The target was a DNA-binding protein from Enterobacterales.

Target sequence: MITLDIKEFSMLLGIRESEIYHHIRKGIPINGVPFPKPLKQIKTHRFNYEEVMRFIEDLKGKGEL

Starting antibody Fv, numbered sequentially along each chain: VH: EVQLQQSGTVLARPGASVKMSCEASGYTFTDHDIHWLKKRPGQGLEWIGTIDPEDGEISYNQRFKGKAKLTAVTSTSTAYMELSSLTNEDSAVYYCTRLFSFPRQSQDDDYWGQGTTLTVSS VL: DIQMTQTTSSLSASLGDRVTISCRASQDISRILTWYQQKPDGTVKLLIYYAEILESGVPSRFSGSGSGTDYSLTISNLEQEDVANYFCQQDYDEPWTFGGGTKLEIK

Folding the sequences together gives this model.
């Protein structure tokens, strides 16, 4: 399983790391697309790569990127 | 209103065991982890461990393995911590908390129980 | 374990002052750092998360900064209600660890 940290996720999405953390903390979607949750079994705040890429594709479908 | 209500002050002798409680209200108990912290005077907080009430999964600080045992009862929305083989070093205020670690919902703040004071004296 | 160090254990300042409280991690924690305020009555309030984000309902005179191993909390225009113990926490890696705290007094 390929994983990303917050910095890598922020680079792919094109937003600040602090904005990633804000969305995770508050559970706020972007344009109705649910924000990916960090992997619970990994203690260092990492994300599933495929899940992040699906999120980005969903945002492109709504014209957000 | 989210509340974490902890059990009352405990006076204990060395070698005894104590079980303290943390009753949660105002939210869905299984949606959030419960974290236990230790505070001794003049020292920083220590993280004891975390329990996920949904599946009973526990993460312990290695320093507290064998000392602390965490459990949760979903039917009463109550988390428990048992401390065994008490020594003077276990005298502290113990907090149960609902802290940000893995966000599962919007609008949540961090919540702290009022603390349970344990005094171990010979 | 990641050690969190607050070298100043107590700090005394005047109303209206600007103070800075420091927190150092023993390794890079990628700004996964939280500041808490513990009032004299024992209640604890989250002030800042991810080193710089102000929690909802916290006065804007509080701010946080830092990266890597060095972090700070700044309180501008001190008010009497700011008398408290301020401590940092990392949850970058287990075990979670906390700074020893800095007690702020108004003289």
């Amino acid at each position: 399983m390929i994983t990303l940290d917050i910095k890598e996720f922020s680079m792919l999405l094109g937003i600040r790391e602090s904005e990633i953390y804000h969305h995770i903390r508050k559970g706020i979607p972007i344009n109705g697309v649910p924000f990916p949750k960090p992997l619970k079994q990994i203690k260092t705040h990492r994300f599933n790569y495929e899940e992040v890429m699906r999120f980005i594709e969903d945002l492109k479908g709504k014209g957000e990127l | 209103e989210v509340q974490l209500q902890q059990s009352g002050t405990v006076l204990a002798r060395p070698g005894a065991s104590v079980k303290m409680s943390c009753e949660a209200s105002g939210y869905t108990f299984t949606d959030h982890d419960i974290h236990w912290l230790k505070k001794r005077p003049g020292q920083g907080l220590e993280w004891i461990g975390t329990i996920d009430p949904e599946d009973g999964e526990i993460s312990y600080n290695q320093r507290f393995k064998g000392k602390a045992k965490l459990t949760a009862v979903t039917s009463t929305s109550t988390a428990y911590m048992e401390l065994s083989s008490l020594t003077n070093e276990d005298s502290a205020v113990y907090y149960c908390t609902r802290l940000f670690s893995f966000p599962r919902q919007s609008q949540d703040d961090d919540y702290w129980g009022q603390g349970t004071t344990l005094t171990v004296s010979s | 374990d990641i050690q969190m160090t607050q070298t100043t254990s107590s700090l005394s300042a005047s109303l209206g002052d600007r103070v800075t409280i420091s927190c150092r991690a023993s390794q890079d924690i990628s700004r996964i750092l939280t500041w808490y305020q513990q009032k004299p009555d024992g209640t604890v309030k989250l002030l800042i998360y991810y080193a710089e984000i102000l929690e909802s309902g916290v006065p804007s005179r509080f701010s946080g900064s830092g990266s890597g191993t060095d972090y700070s909390l700044t309180i501008s225009n001190l008010e009497q209600e700011d008398v408290a113990n301020y401590f940092c926490q990392q949850d970058y890696d287990e075990p979670w660890t906390f700074g020893g705290g800095t007690k702020l007094e108004i003289k």

All structures and outcomes below were predicted rather than measured, and real binding may differ.

The first mutant combined heavy D52V and F100W. Heavy D52 had formed a salt bridge with target K40, and heavy F100 had rested against target I24 and R25. The mutant ranked about the same, so the starting design remained the incumbent. The salt bridge disappeared, while the tryptophan met target Y21 and R25 and heavy F102 also reached Y21. Added aromatic packing may have offset the lost charge pair.

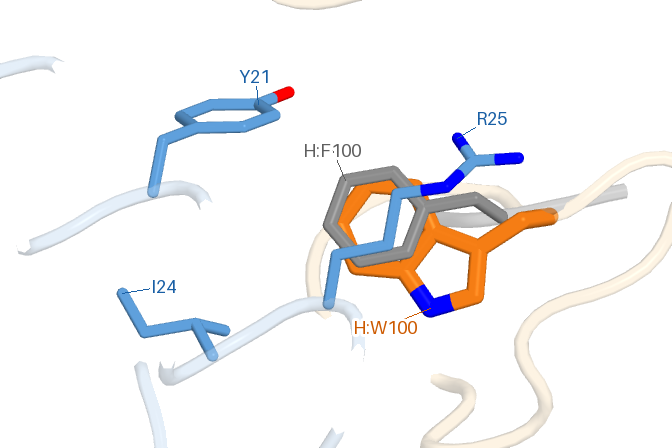
Heavy F100W is shown with target Y21, I24 and R25, with the old side chain gray, the new one orange and target residues blue. Here and below, any dashes link polar atoms that lie close in one sampled model; only those that persist from model to model count as bonds in the text.

Light I53H and Y92S replaced an isoleucine lying against target S18 and H22 and a tyrosine that grazed target K43, T44 and H45. The pair was predicted to weaken binding. No reliable pose emerged, leaving the cause unclear.

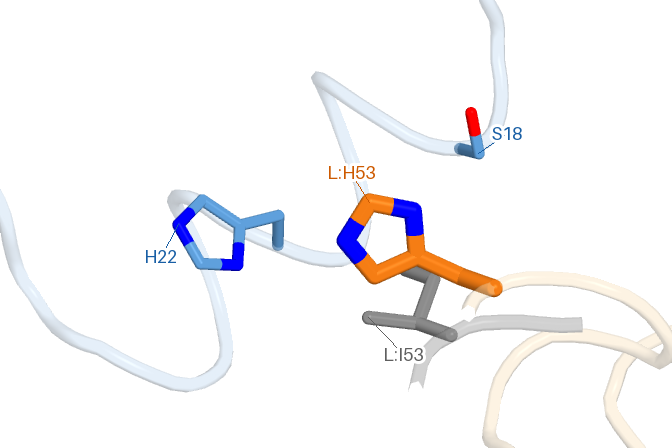
Light I53H is shown with target S18 and H22.

Light R31V and Y50F changed an arginine without a steady partner and a tyrosine that contacted target E17, S18 and Y21, hydrogen bonding to E17. This mutant ranked better and became the incumbent. In a shifted pose, the valine covered target E17 and Y21, and the phenylalanine met S18, Y21, H22 and R25. Light E52 gained a salt bridge to target R16, while those from heavy D52 and light E55 were lost. More nonpolar packing along the target helix probably helped, although neither mutation was tested alone.

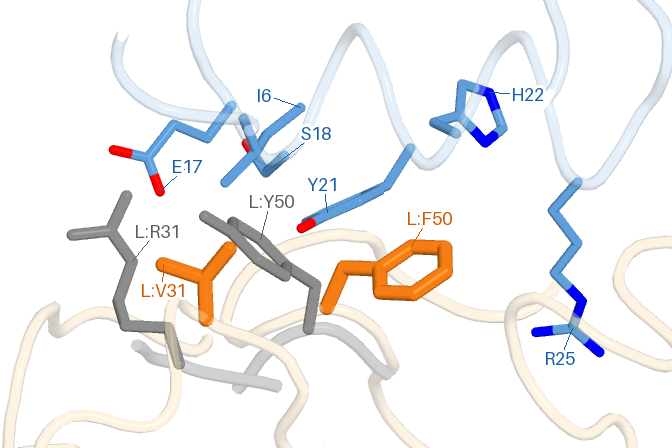
Light Y50F and R31V are shown with target I6, E17, S18, Y21, H22 and R25.

Heavy F100Y added a hydroxyl to a ring touching target R25, and light V31R reverted the valine beside target E17 and Y21. The modelled interaction got weaker. The tyrosine still met only R25, the arginine found no steady partner, and light F50 lost target H22. The hydroxyl apparently offered little here to repay the lost packing.

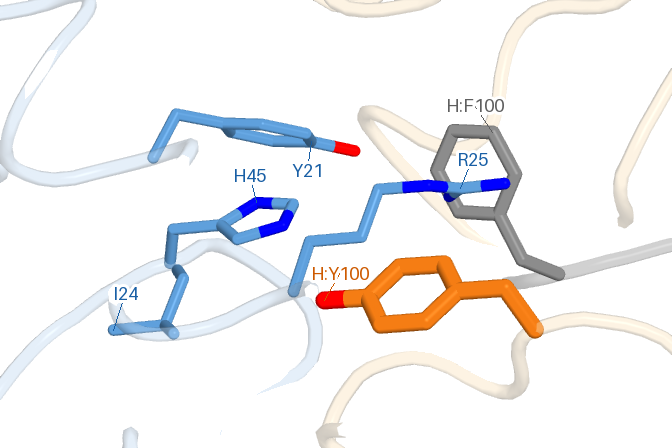
Heavy F100Y is shown with target Y21, I24, R25 and H45.

Heavy F102P removed a ring that contacted target Y21, I24 and P38, while light I32F enlarged a neighbor of target Y21. The result ranked worse. The pose moved, placing the proline against target P38 and H45 and the new phenylalanine against I6, Y21 and H45. Packing lost by heavy P103, light V31 and light F50 may have outweighed these gains.

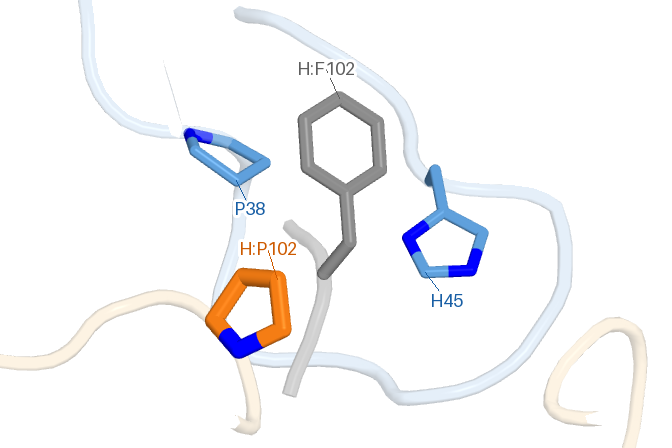
Heavy F102P is shown with target P38 and H45, with the old binder laid onto the new pose.

Heavy Q107Y was paired with light E52W. The glutamine had only brushed target R25, K26 and G27, whereas the glutamate had a salt bridge to target R16 and a hydrogen bond to S18, despite lying near the like-charged E19. The combination was predicted to be severely damaging, and the complex could not be placed with confidence. Losing the glutamate's polar bonds was a plausible cause.

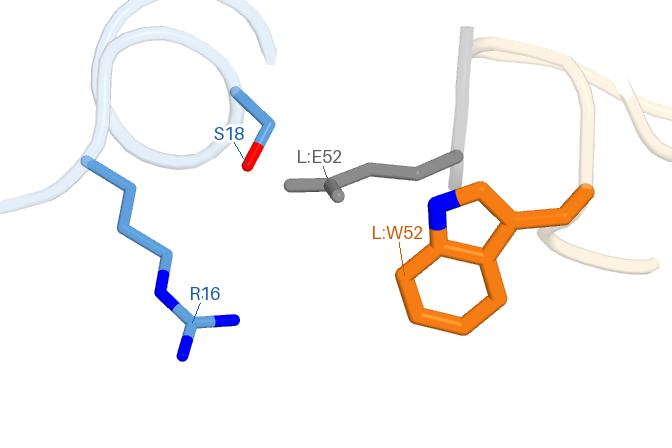
Light E52W is shown with target R16 and S18.

The next mutant carried heavy F100L with light D28G, F50L and Y92F. Heavy F100 had touched target R25, light D28 had paired with target K7, light F50 had covered target S18, Y21, H22 and R25, and light Y92 had engaged target H45. It ranked far worse and gave no dependable structure. Removing two aromatic rings and a salt bridge probably cost too much of the interface.

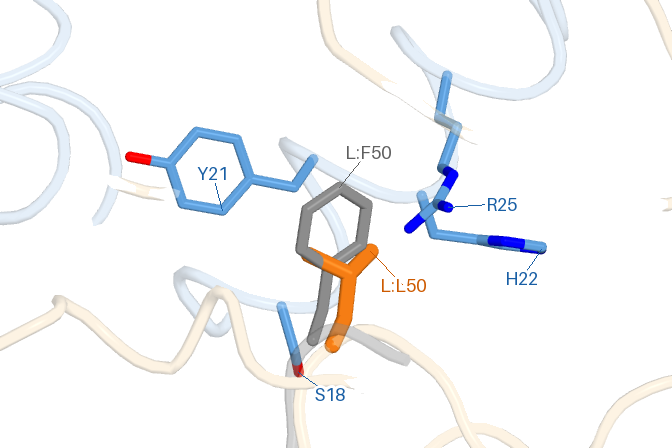
Light F50L is shown with target S18, Y21, H22 and R25.

Light S30L, F50L, I53G and D91T were introduced together. Light F50 and I53 had shared the target surface around S18 and H22; the serine had skimmed target I6, K7, E17 and Y21, and the aspartate H45. Predicted binding weakened sharply. The pose was uncertain, but smaller side chains at light 50 and 53 may have left the helix poorly covered.

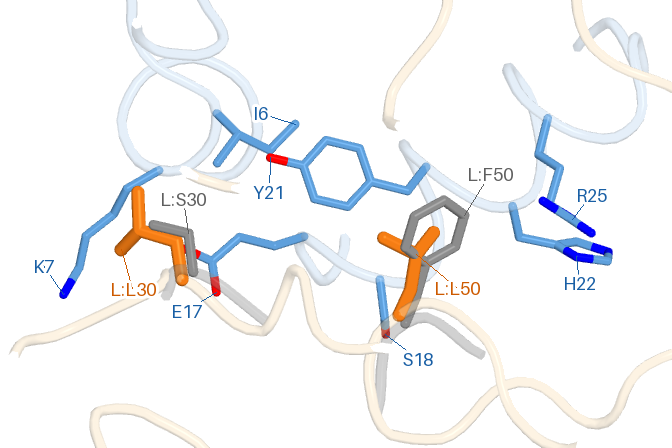
Light F50L and S30L are shown with target I6, K7, E17, S18, Y21, H22 and R25.

Heavy S106T altered a marginal neighbor of target I24 and R25, and light E52L replaced the glutamate bonded to target R16 and S18. The mutant ranked far below the incumbent, with no trustworthy pose. Like tryptophan, leucine could not form the salt bridge, again suggesting that this incumbent relied on it.

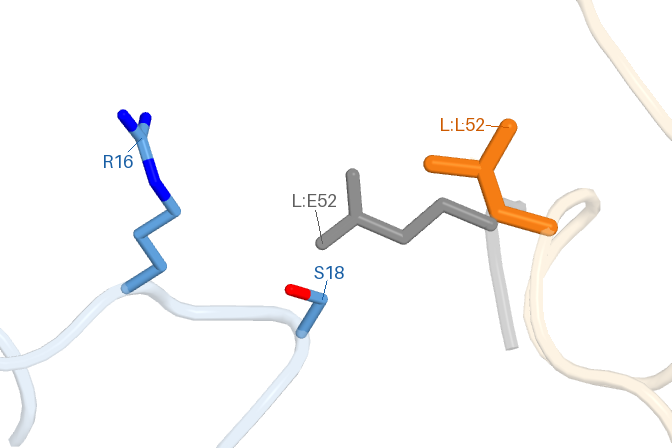
Light E52L is shown with target R16 and S18.

Heavy F102L and light I53T shrank two hydrophobic residues, the former against target Y21, I24 and P38 and the latter against S18 and H22. The modelled interaction weakened. Reduced nonpolar contact was a possible reason, though the structure was too uncertain to confirm it.

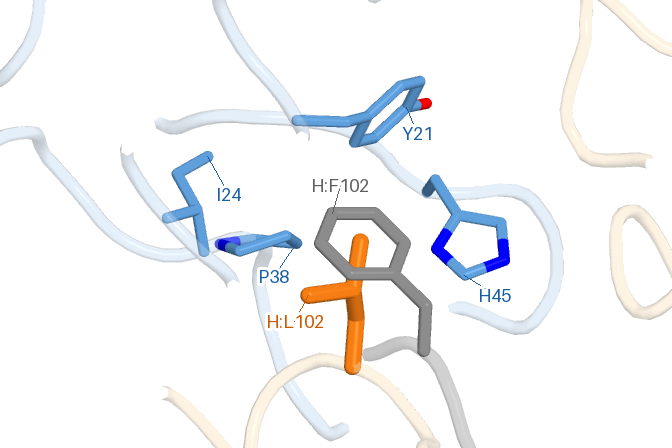
Heavy F102L is shown with target Y21, I24, P38 and H45.

Heavy D108Y changed a residue with a backbone hydrogen bond to target R25, and light I53L reshaped the side chain on target S18 and H22. Together they were predicted to be damaging. No settled pose was available to show whether the bulky tyrosine or the altered branching was responsible.

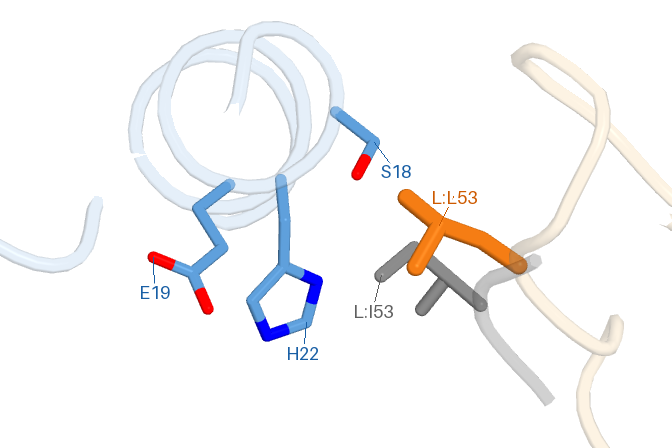
Light I53L is shown with target S18, E19 and H22.

Heavy F100Y, F102P and Q105P were combined with light V31R. On the target, heavy F100 had contacted R25, heavy F102 had met Y21, I24 and P38, and light V31 had covered E17 and Y21; heavy Q105 had no steady partner. The set was predicted to strengthen binding and became the incumbent.

The pose shifted, and heavy Y100 now lay against target Y21, I24, R25 and H45, hydrogen bonding to H45. Heavy P102 met target P38 and H45, heavy P105 met target K26 and G27, and heavy D52 regained target K40. Three of these mutations had appeared in lower-ranked mutants, so context seemed to matter. Because proline restricts the backbone, the two prolines may have reshaped CDR-H3 so that the tyrosine could reach further across the site.

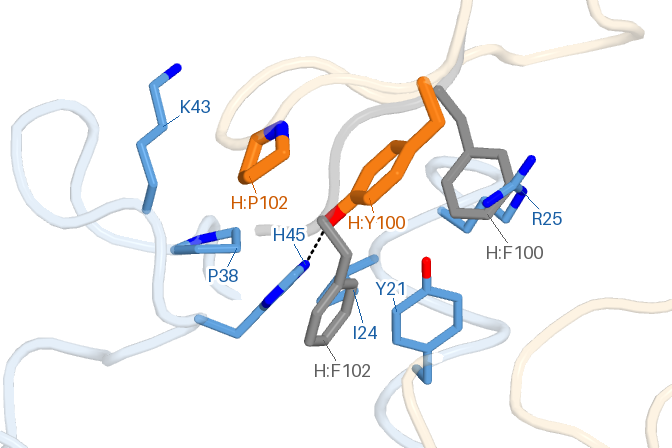
Heavy F102P and F100Y are shown with target Y21, I24, R25, P38, K43 and H45, with the old binder laid onto the new pose.

Heavy D109G, made alone, removed a side chain with no steady target contact. It was predicted to be advantageous and was carried forward. The glycine only grazed target K26, light I53 regained target H22, and hydrogen bonds from heavy S106 and D108 were lost. These contacts did not clearly explain the gain; glycine's flexibility may have eased strain in the loop.

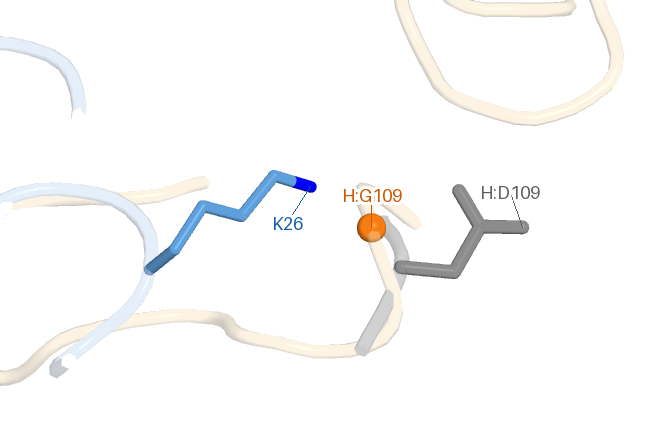
Heavy D109G is shown with target K26.

Heavy D55E and P102S were tested with light Y49H and D91L. Heavy D55 had paired with target K40, and heavy P102 had touched target P38 and H45. Light Y49 had lain against target Y21, R25 and K26 and hydrogen bonded to H22, while light D91 had hydrogen bonded to target Y21. The modelled interaction became much weaker. With no credible pose and so many contacts disturbed, no single cause could be assigned.

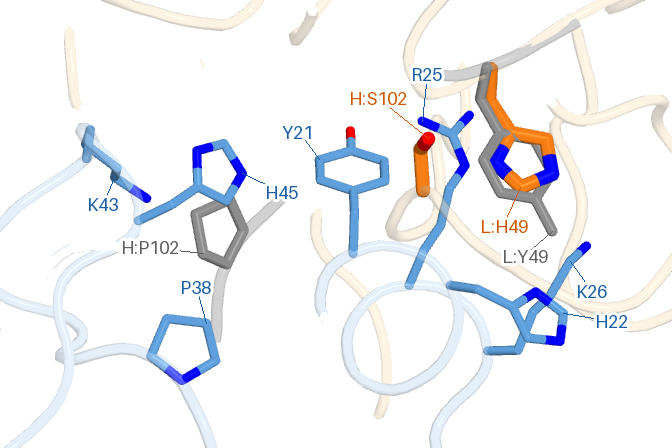
Light Y49H and heavy P102S are shown with target Y21, H22, R25, K26, P38, K43 and H45, with the mutant laid onto the earlier design's pose.

Light F50R and E52Y replaced a ring resting on target E17, S18 and Y21 and a glutamate that by now scarcely reached S18. This mutant ranked far worse, and its pose was unresolved. A flexible, charged arginine was probably a poor substitute for the ring, consistent with both mutants that had leucine there.

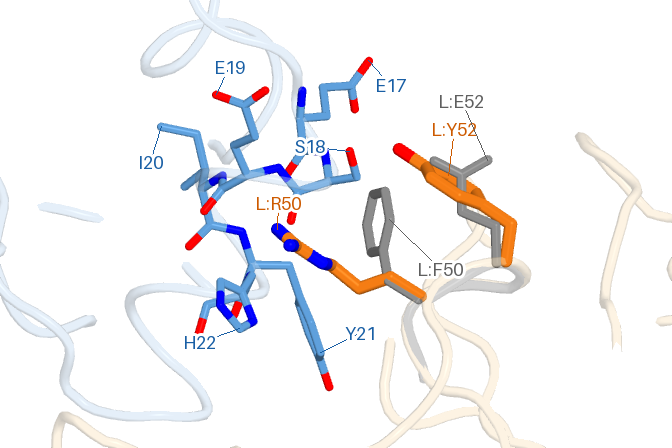
Light F50R and E52Y are shown with target E17 through H22, with the mutant laid onto the earlier design's pose.

Heavy P102G and light Y49V removed the proline on target P38 and H45 and the framework tyrosine spanning target Y21, H22, R25 and K26. They were predicted to weaken binding greatly. The glycine made no steady contact, the valine kept only Y21, and heavy Y100 lost its packing against target H45. Lost surface and a looser loop probably both contributed.

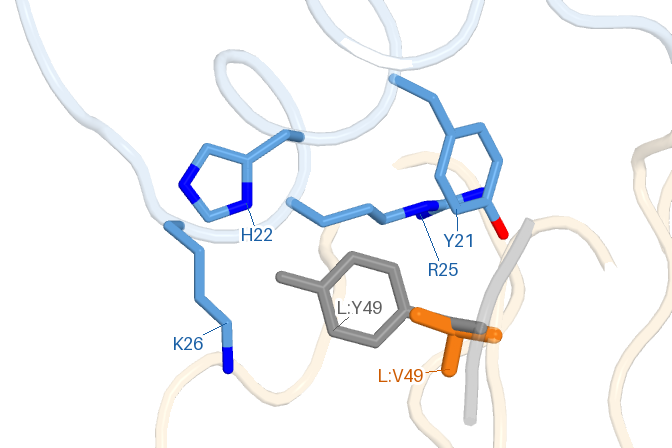
Light Y49V is shown with target Y21, H22, R25 and K26.

Light I32F and E52L changed an isoleucine touching target Y21 and the glutamate at the fringe of target S18. The mutant ranked better and replaced the incumbent. The phenylalanine spanned target I6, Y21 and H45, while the leucine stayed peripheral. Each mutation had earlier ranked worse with a different partner. The larger ring likely added useful packing in this pose, and the glutamate, no longer paired with target R16, had apparently become dispensable.

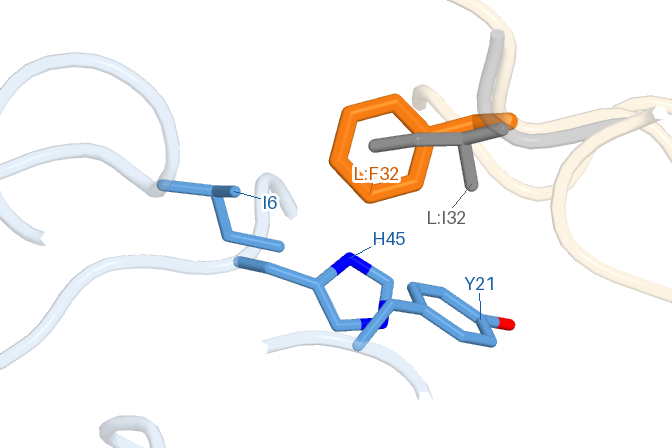
Light I32F is shown with target I6, Y21 and H45.

Heavy D52N neutralized a salt-bridge partner of target K40, and light D91E lengthened the side chain hydrogen bonded to target Y21. Predicted binding was weaker. The glutamate kept that bond and gained a salt bridge to target R25, but the asparagine lost K40 and light I53 lost target H22. The new charge pair apparently did not cover these losses.

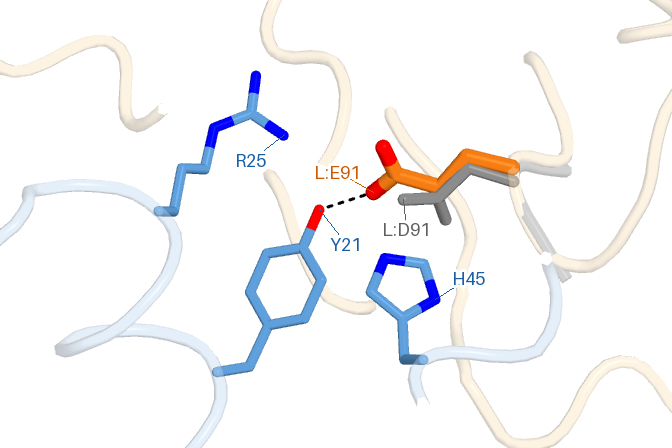
Light D91E is shown with target Y21, R25 and H45.

The best design overall carried heavy F100Y, F102P, Q105P and D109G with light I32F, Y50F and E52L, and it ranked far better than the start.

Final sequence: VH: EVQLQQSGTVLARPGASVKMSCEASGYTFTDHDIHWLKKRPGQGLEWIGTIDPEDGEISYNQRFKGKAKLTAVTSTSTAYMELSSLTNEDSAVYYCTRLYSPPRPSQDGDYWGQGTTLTVSS VL: DIQMTQTTSSLSASLGDRVTISCRASQDISRFLTWYQQKPDGTVKLLIYFALILESGVPSRFSGSGSGTDYSLTISNLEQEDVANYFCQQDYDEPWTFGGGTKLEIK

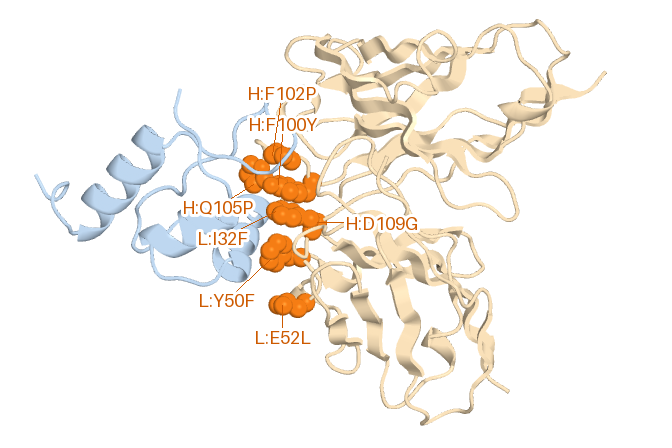
The final complex is shown with the target pale blue, the binder pale orange and side chains that differ from the start as orange spheres.

Overall, the predictions favored aromatic coverage of the target helix around Y21, supplied by phenylalanines at light 32 and 50 and tyrosines at light 49 and heavy 100. Those tyrosines also hydrogen bonded to target H22 and H45, respectively, supported by light I53 on target S18 and H22 and light D91 on target Y21. In heavy CDR-H3, the preferred combination placed prolines at 102, 103 and 105 against target P38, K40 and K26, with glycine at 109. Acidic residues matched the target's basic ones: heavy D52, D55 and E57 with K40, heavy D110 with R25, and light E55 with K26.

The predictions disfavored mutants that shrank light Y49, removed the ring at light 50, replaced light I53, or put leucine, serine or glycine at heavy 102, although each such change came with others. Replacing light E52 appeared acceptable only once its salt bridge to target R16 was gone, which suggested judging each side chain in the pose it would occupy.